Designing a minibinder against a bacterial pyrophosphokinase

The target is 2-amino-4-hydroxy-6-hydroxymethyldihydropteridine pyrophosphokinase from Candidatus Cloacimonadota.

Target sequence: MNTAWLGLGANLGNPALQLAEARRLLLQSGVEILSQSSLHHSPAWGRVEQPDFVNQVIKVQTSLLPLELLQLAKAIEAQMGRTDTGKWGPRLIDIDILFYGQQHLDLPNLQIPHPFVQDRMFCLQPLCELQPDLIHPTLNKTMQELKDALHTMEECS

Starting binder: QKSSSDDERLEDLEEELEETQNKVRELKEMKKELGEAHKRLLKIAPPSLVDTFDEVFNEDFEDIEEDIEDAEEEIEELKNA

Folding the sequences together gives this model.
């Protein structure tokens, strides 16, 4: 059994229900949820007209290997985007692997830790909510240190 | 006697060839691991996800095969340069 942190994001339909459905499908597939953050709302970007994003981080326990967990995440994203005609509609959910234990993987279609986690307040805030002392294995910083650094950079702009 | 710029160019080409050959090895290993991941996921798949697991696998598998073909063509081009 291995611990992973997954980032969930939704902005279409009812985002809270989309996040809940993603969690339900993960549980049905044998991924145990150990803890989940509150929902974090992000305002729409001024460059693109989009509904606000809602993000959540979950800490999970799984026997799935990193590539297996990625394939499950992709299947859930695809399943939730399926229309009544069987065609693929707009993406309702994003599922990212933020961390998988303390592993560092740099494969063509799988990078762990997620390459942008340190640049995204919508990841760092819920990560700090769950485990502020979690260490980024290649940056050697805690989630709290990364969040404080990113917050300072955004205020000094 | 070759100039230092010719030696540097040869080293650059040899490095690029080695990097591309490493990319092919990584892609082939990932293709194998993807197949193993697919088999394991089908054993535990809830009925609602079975068809979707197959679709996602086939798309990723075809993408990896195309990337391998592209990298192998690049290796051939580098060997002929």
């Amino acid at each position: 059994m291995n611990t992973a942190w997954l980032g969930l994001g939704a902005n279409l339909g009812n985002p809270a229900l989309q996040l809940a459905e993603a969690r339900r499908l993960l549980l049905q597939s044998g991924v145990e949820i150990l803890s989940q953050s509150s929902l974090h709302h992000s305002p729409a970007w001024g460059r693109v007209e989009q509904p606000d994003f809602v993000n959540q981080v979950i800490k999970v326990q799984t026997s799935l290997l990193p590539l297996e967990l990625l394939q499950l995440a992709k299947a859930i994203e695809a399943q939730m985007g399926r229309t009544d005609t069987g065609k693929w509609g707009p993406r309702l959910i994003d599922i990212d692997i933020l961390f998988y234990g303390q592993q560092h993987l740099d494969l063509p279609n799988l990078q762990i830790p997620h390459p942008f986690v340190q640049d995204r307040m919508f990841c760092l805030q819920p990560l700090c909510e769950l485990q502020p002392d979690l260490i980024h294995p290649t940056l050697n910083k805690t989630m709290q240190e990364l969040k404080d650094a990113l917050h300072t950079m955004e205020e000094c702009s | 006697q070759k100039s230092s710029s010719d030696d540097e160019r040869l080293e650059d080409l040899e490095e690029e060839l080695e990097e591309t050959q490493n990319k092919v090895r990584e892609l082939k290993e990932m293709k194998k691991e993807l197949g193993e991941a697919h088999k394991r996921l089908l054993k535990i798949a809830p009925p609602s996800l079975v068809d979707t697991f197959d679709e996602v696998f086939n798309e990723d598998f075809e993408d990896i095969e195309e990337d391998i073909e592209d990298a192998e063509e690049e290796i051939e081009e580098l060997k002929n340069a």

All structures and binding effects described here are computed predictions, not measurements.

The first candidate, T52M in the binder's second helix, is predicted to be harmless, with no real gain. Threonine rests against target A75, A78 and Q79 and hydrogen-bonds to Q79 and R82. Methionine touches the same residues without those bonds, suggesting that they are replaceable. The starting design is kept.

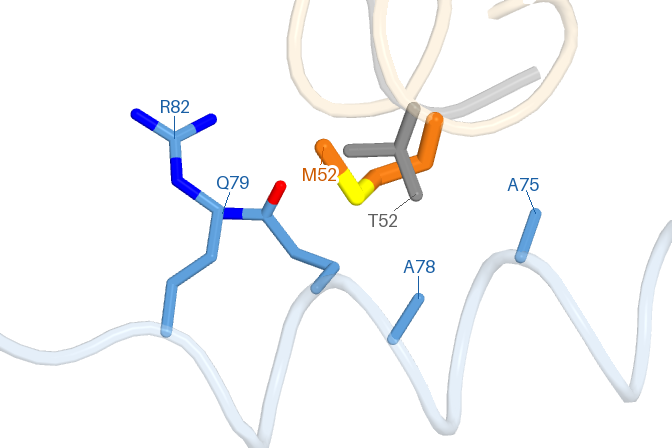
T52M beside target A75, A78, Q79 and R82, with the old side chain gray, the new one orange and target residues blue. Dashes in these pictures mark polar contacts in a single prediction; the text goes by what most predictions agree on, which may be fewer bonds.

L41F, in the binder's first helix, is expected to reduce affinity sharply. Leucine nestles among target L64, E68 and Q71, whereas the phenylalanine version cannot be placed reliably on the target. The rigid ring may be too bulky for that space.

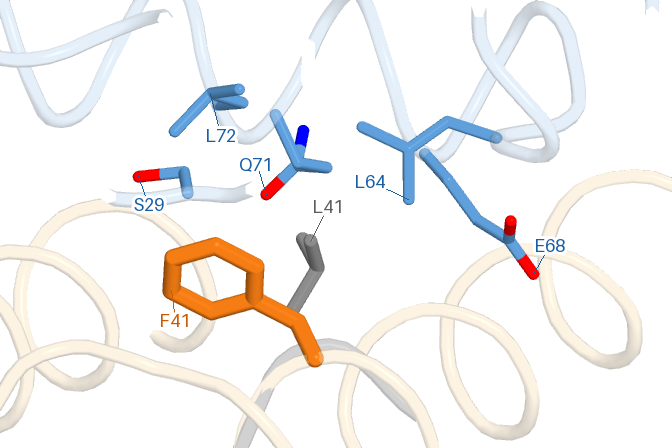
L41F with target L64, E68, Q71 and L72.

The combination L34F/L41Q/P46G/E55R is computed to be highly unfavorable. In the starting design, the two leucines cover target L64, L67, E68 and Q71, binder P46 meets target S29, and binder E55 forms a salt bridge with target R82. The candidate has no dependable bound structure. Lost hydrophobic contact or repulsion between the arginines could contribute, but the causes cannot be separated.

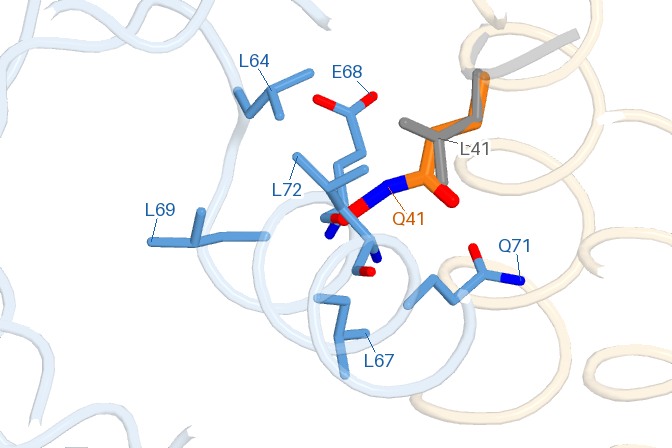
L41Q amid target L64, L67, E68, Q71 and L72.

T52A is predicted to boost binding. Alanine keeps contact with target A75 and Q79, giving up A78 and threonine's hydrogen bonds. Meanwhile, binder L49 reaches target I76 and binder F53 reaches target Q71. A small side chain may let the helices settle together more comfortably, though the I76 contact also appears with methionine and cannot explain the gain alone. This becomes the best design so far, and A52 carries forward.

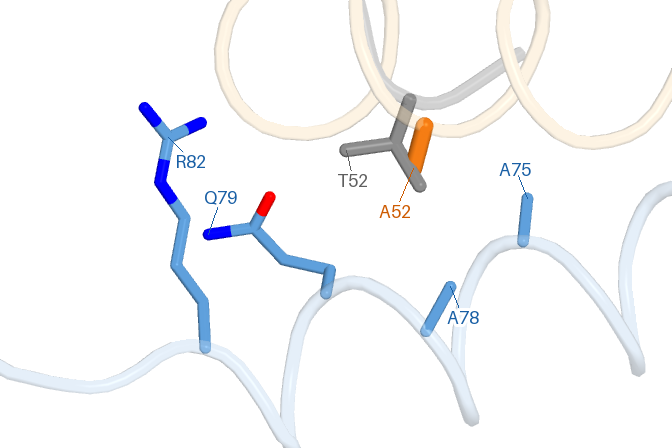
T52A facing target A75, A78, Q79 and R82.

On that background, D60S is expected to leave affinity about the same. Binder D60 has a hydrogen bond to target Q71 and a salt bridge to target K74, and serine retains only the former. The bridge seems to add little, as often happens when water competes for charged groups. The change is not adopted.

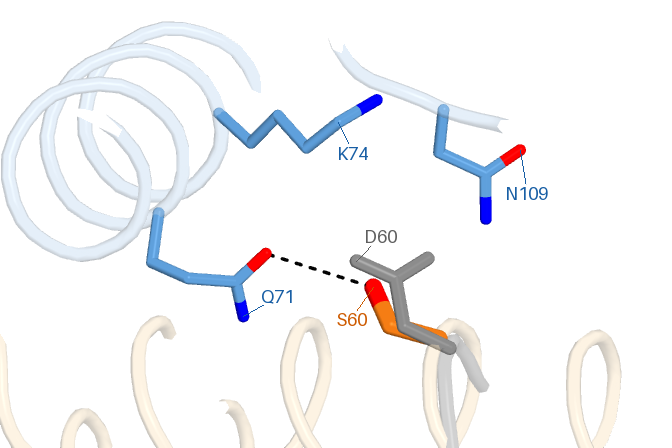
D60S near target Q71, K74 and N109.

R40K/F53V/D60S/F61Y is computed to be neutral and is set aside. Valine loses most of the phenylalanine's contact with target Q71, L72 and A75, while lysine preserves the salt bridge to target E68. Serine again drops the bridge to target K74, and binder position 61 has no lasting contact either way. New contacts from binder L41, I44 and L49 to target L72, L64 and L25, respectively, may offset the missing ring.

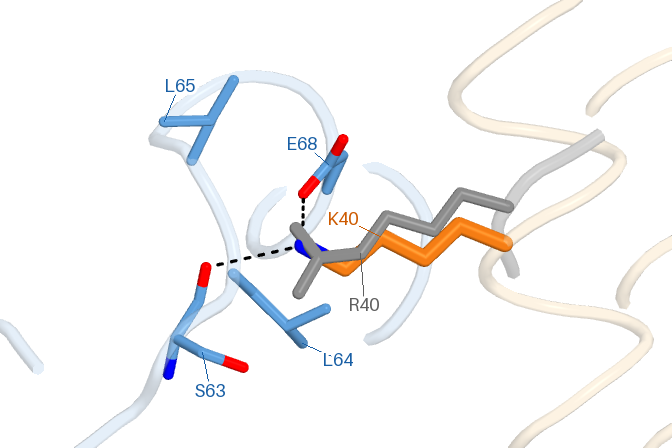
The R40K part of the combination, with target S63, L64 and E68.

By itself, R40K is predicted to make little difference. Lysine still pairs with target E68, and it adds contact with target L64 and a hydrogen bond to the backbone of target S63. Binder F53 loses target Q71. Either positive side chain appears to serve here, and R40 stays.

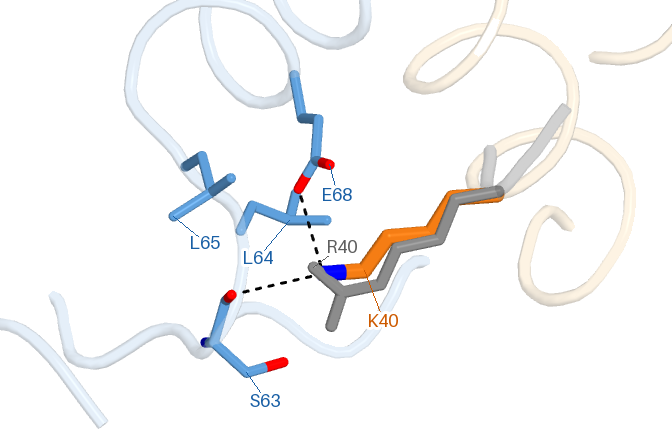
R40K alone, with target S63, L64 and E68.

A37Q is predicted to diminish binding. Glutamine touches target L67 and E68 just as alanine does, but binder L34 loses target L67 and Q71, and binder F53 also leaves Q71. The long polar side chain may disturb its neighbors' fit without offering anything in return.

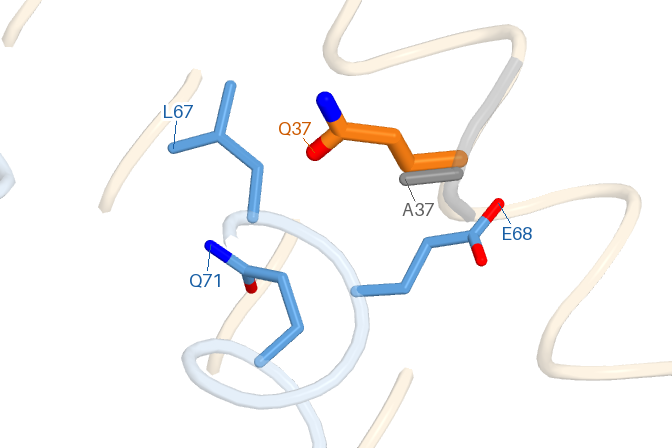
A37Q opposite target L67, E68 and Q71.

For R40K/L49M/V50G/F53V, the computed effect is unfavorable. Methionine adds target L25 and A75 to leucine's contacts with I76 and Q79, and lysine keeps the bridge to target E68. However, binder V53 only grazes target A75, binder A52 loses it, and binder P46 leaves target S29. Binder position 50 makes no persistent contact, but glycine there could loosen the helix.

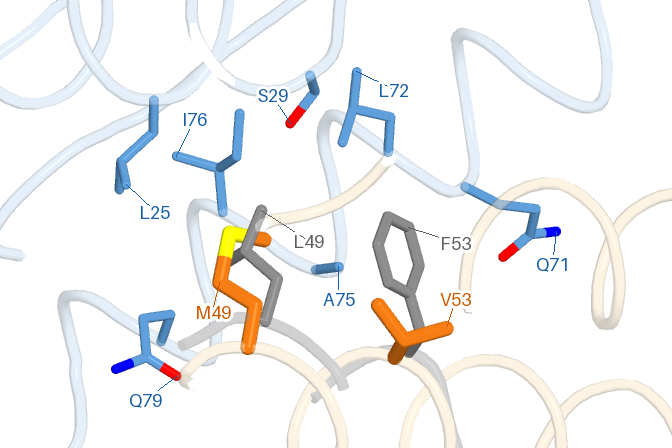
L49M and F53V with target L25, L72, A75, I76 and Q79.

L34F alone is predicted to be very harmful. Leucine lies against target L67 and Q71. Phenylalanine keeps Q71 and hydrogen-bonds to it through its own backbone, but loses L67, while binder D60 loses its bond to target Q71. The ring probably fits poorly where both binder helices converge on this glutamine.

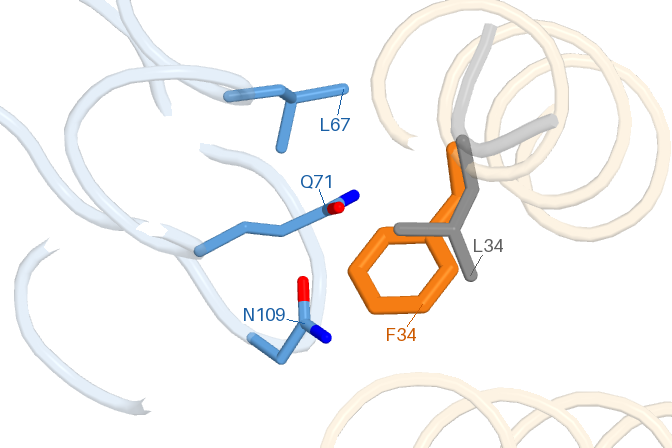
L34F next to target L67, Q71 and N109.

E33D/L41F/S48Y/E55V is expected to reduce affinity greatly. Binder E33 and S48 lie at the fringe of the interface, while binder E55 hydrogen-bonds to target W88, which a valine side chain cannot do. No trustworthy complex emerges to show the new contacts. L41F has a similar effect alone and may be explanation enough.

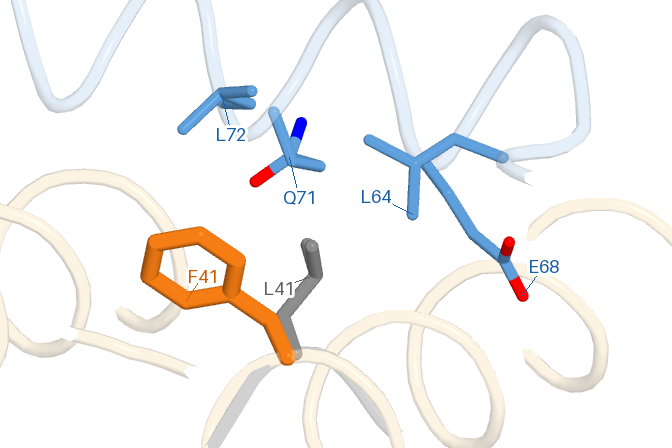
The L41F part of the combination, with target L64, E68, Q71 and L72.

With E33D/L34A/L49Y/F53D, binding is predicted to diminish severely. The bound arrangement is uncertain, so only the old contacts offer clues. Alanine shortens the side chain that meets target L67 and Q71, tyrosine adds bulk by target I76, and D53 of the binder would bring a charge against nonpolar target L72 and A75. Burying that charge is plausibly costly.

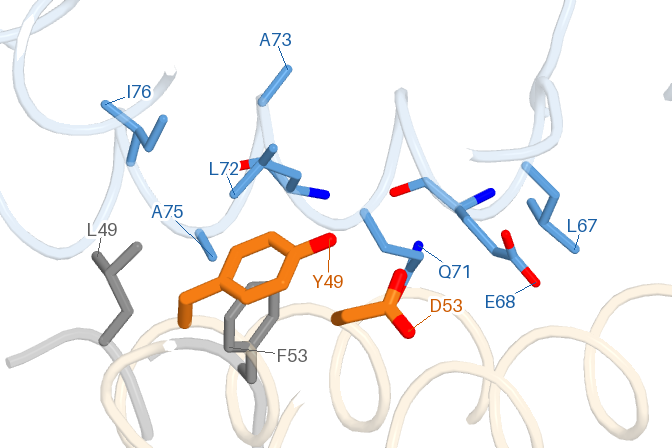
L49Y and F53D laid onto the earlier design's pose, near target Q71, L72, A75 and I76.

M30W/E33R/L41V/E55Q is computed to be unfavorable. Tryptophan extends methionine's contact with target P108 and N109 to L67, L107 and L110, while arginine merely brushes the surface. Valine, however, keeps only target E68, losing L64 and Q71, and glutamine lacks the hydrogen bond to target W88. Broader coverage of the loop apparently does not make up for losses elsewhere.

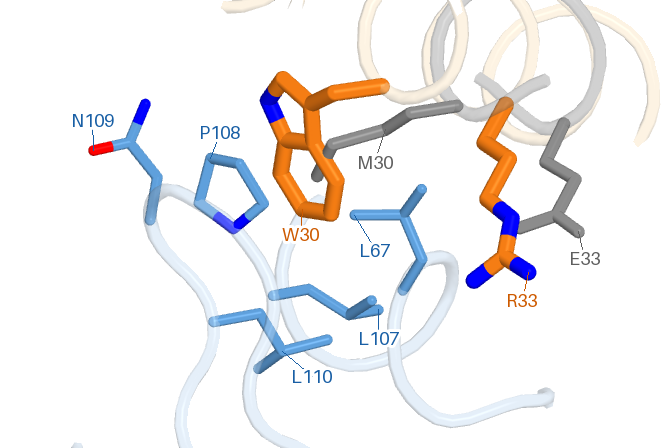
M30W and E33R by target L67, L107, P108, N109 and L110.

R40L/A52F/F57L/D60E is predicted to be strongly harmful, and its position on the target is unresolved. Leucine cannot keep the salt bridge to target E68, and binder F52 puts a large ring where alanine sits close to target A75 and Q79. The other changes alter side chains near target Q71. Crowding and a lost charge pair are reasonable suspects, though neither is isolated.

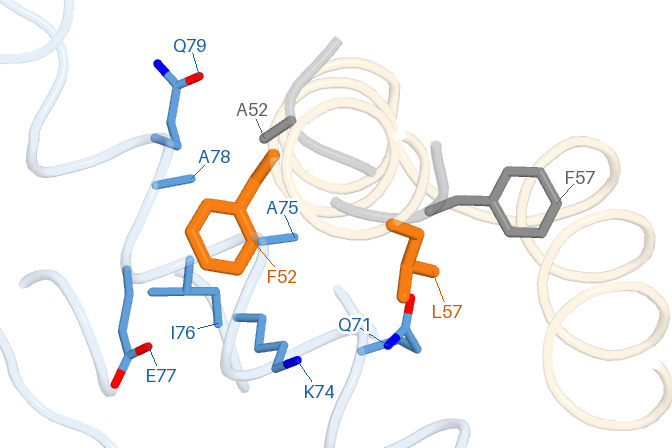
A52F and F57L laid onto the earlier design's pose, near target Q71, K74, A75, A78 and Q79.

M30Q/A37I/E55H/A81L is expected to enhance affinity. Isoleucine offers more nonpolar surface than alanine to target L67 and E68, and histidine preserves the contact and hydrogen bond with target W88. Binder D51 and A52 now touch that tryptophan too, and D51 gains a salt bridge to target R82. Binder Q30 largely withdraws from the target loop, and binder L81 has no regular contact. The gains may outweigh some lost contact at binder L34, R40 and L41, but no single change can be credited. All four carry forward in the best design so far.

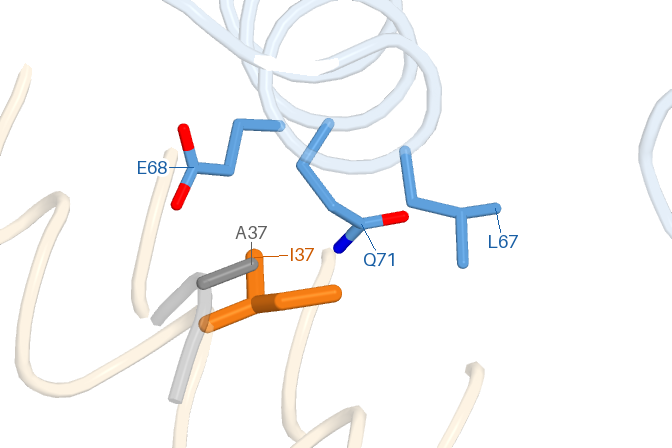
A37I opposite target L67, E68 and Q71.

Against that design, L34E/L41N/P46D/F53L is computed to be unfavorable. Binder E34 only skims target Q71, and binder N41 loses it despite gaining a hydrogen bond to the backbone of target E68. Binder D46 stays by target Q28 and S29, while binder L53 keeps target A75 but loses L72. New polar contacts seem a poor exchange for the original hydrophobic fit, and the changes are dropped.

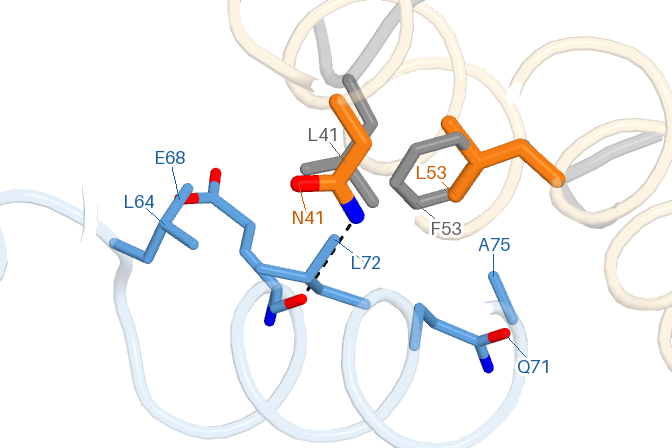
L41N and F53L with target L64, E68, Q71, L72 and A75.

The best design overall carries M30Q/A37I/T52A/E55H/A81L. Its interface is modelled with confidence, and it is predicted to bind far better than the start.

Final sequence: QKSSSDDERLEDLEEELEETQNKVRELKEQKKELGEIHKRLLKIAPPSLVDAFDHVFNEDFEDIEEDIEDAEEEIEELKNL

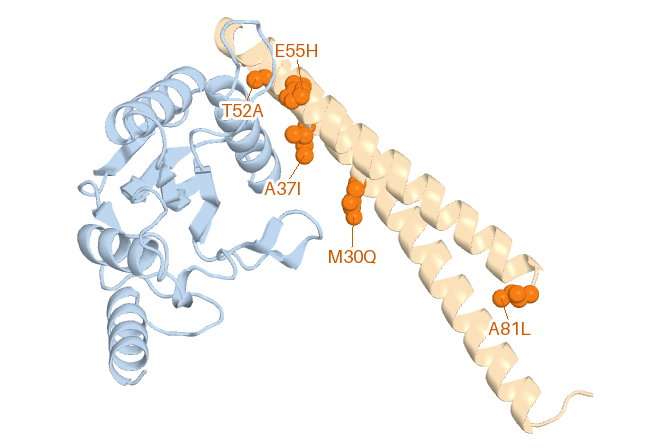
The final complex, with the target pale blue, the binder pale orange and side chains that differ from the start as orange spheres.

For this target, the predictions favor two binder helices lying along the target helix that runs through L67 to Q79. On the first, they favor leucine at 34 and 41, both against target Q71. Phenylalanine at either is strongly disfavored, and smaller or polar replacements appear only in losing combinations. Position 37 accommodates alanine or isoleucine, whereas glutamine is disfavored, and position 40 can use arginine or lysine to pair with target E68.

On the second binder helix, the clearest predicted preference is a small alanine at 52, facing target A75 and Q79. Binder L49, F53 and V56 supply the surrounding hydrophobic contact, although valine at 53 is tolerated in one combination. In the best design, binder D51 pairs with target R82 and binder H55 engages target W88, while position 60 can hydrogen-bond to target Q71 as either aspartate or serine. The predictions argue most firmly against disturbing the two leucines at 34 and 41. More tentatively, since the evidence comes from combinations, they discourage a ring at 52, a charge at 53 and glycine at 50.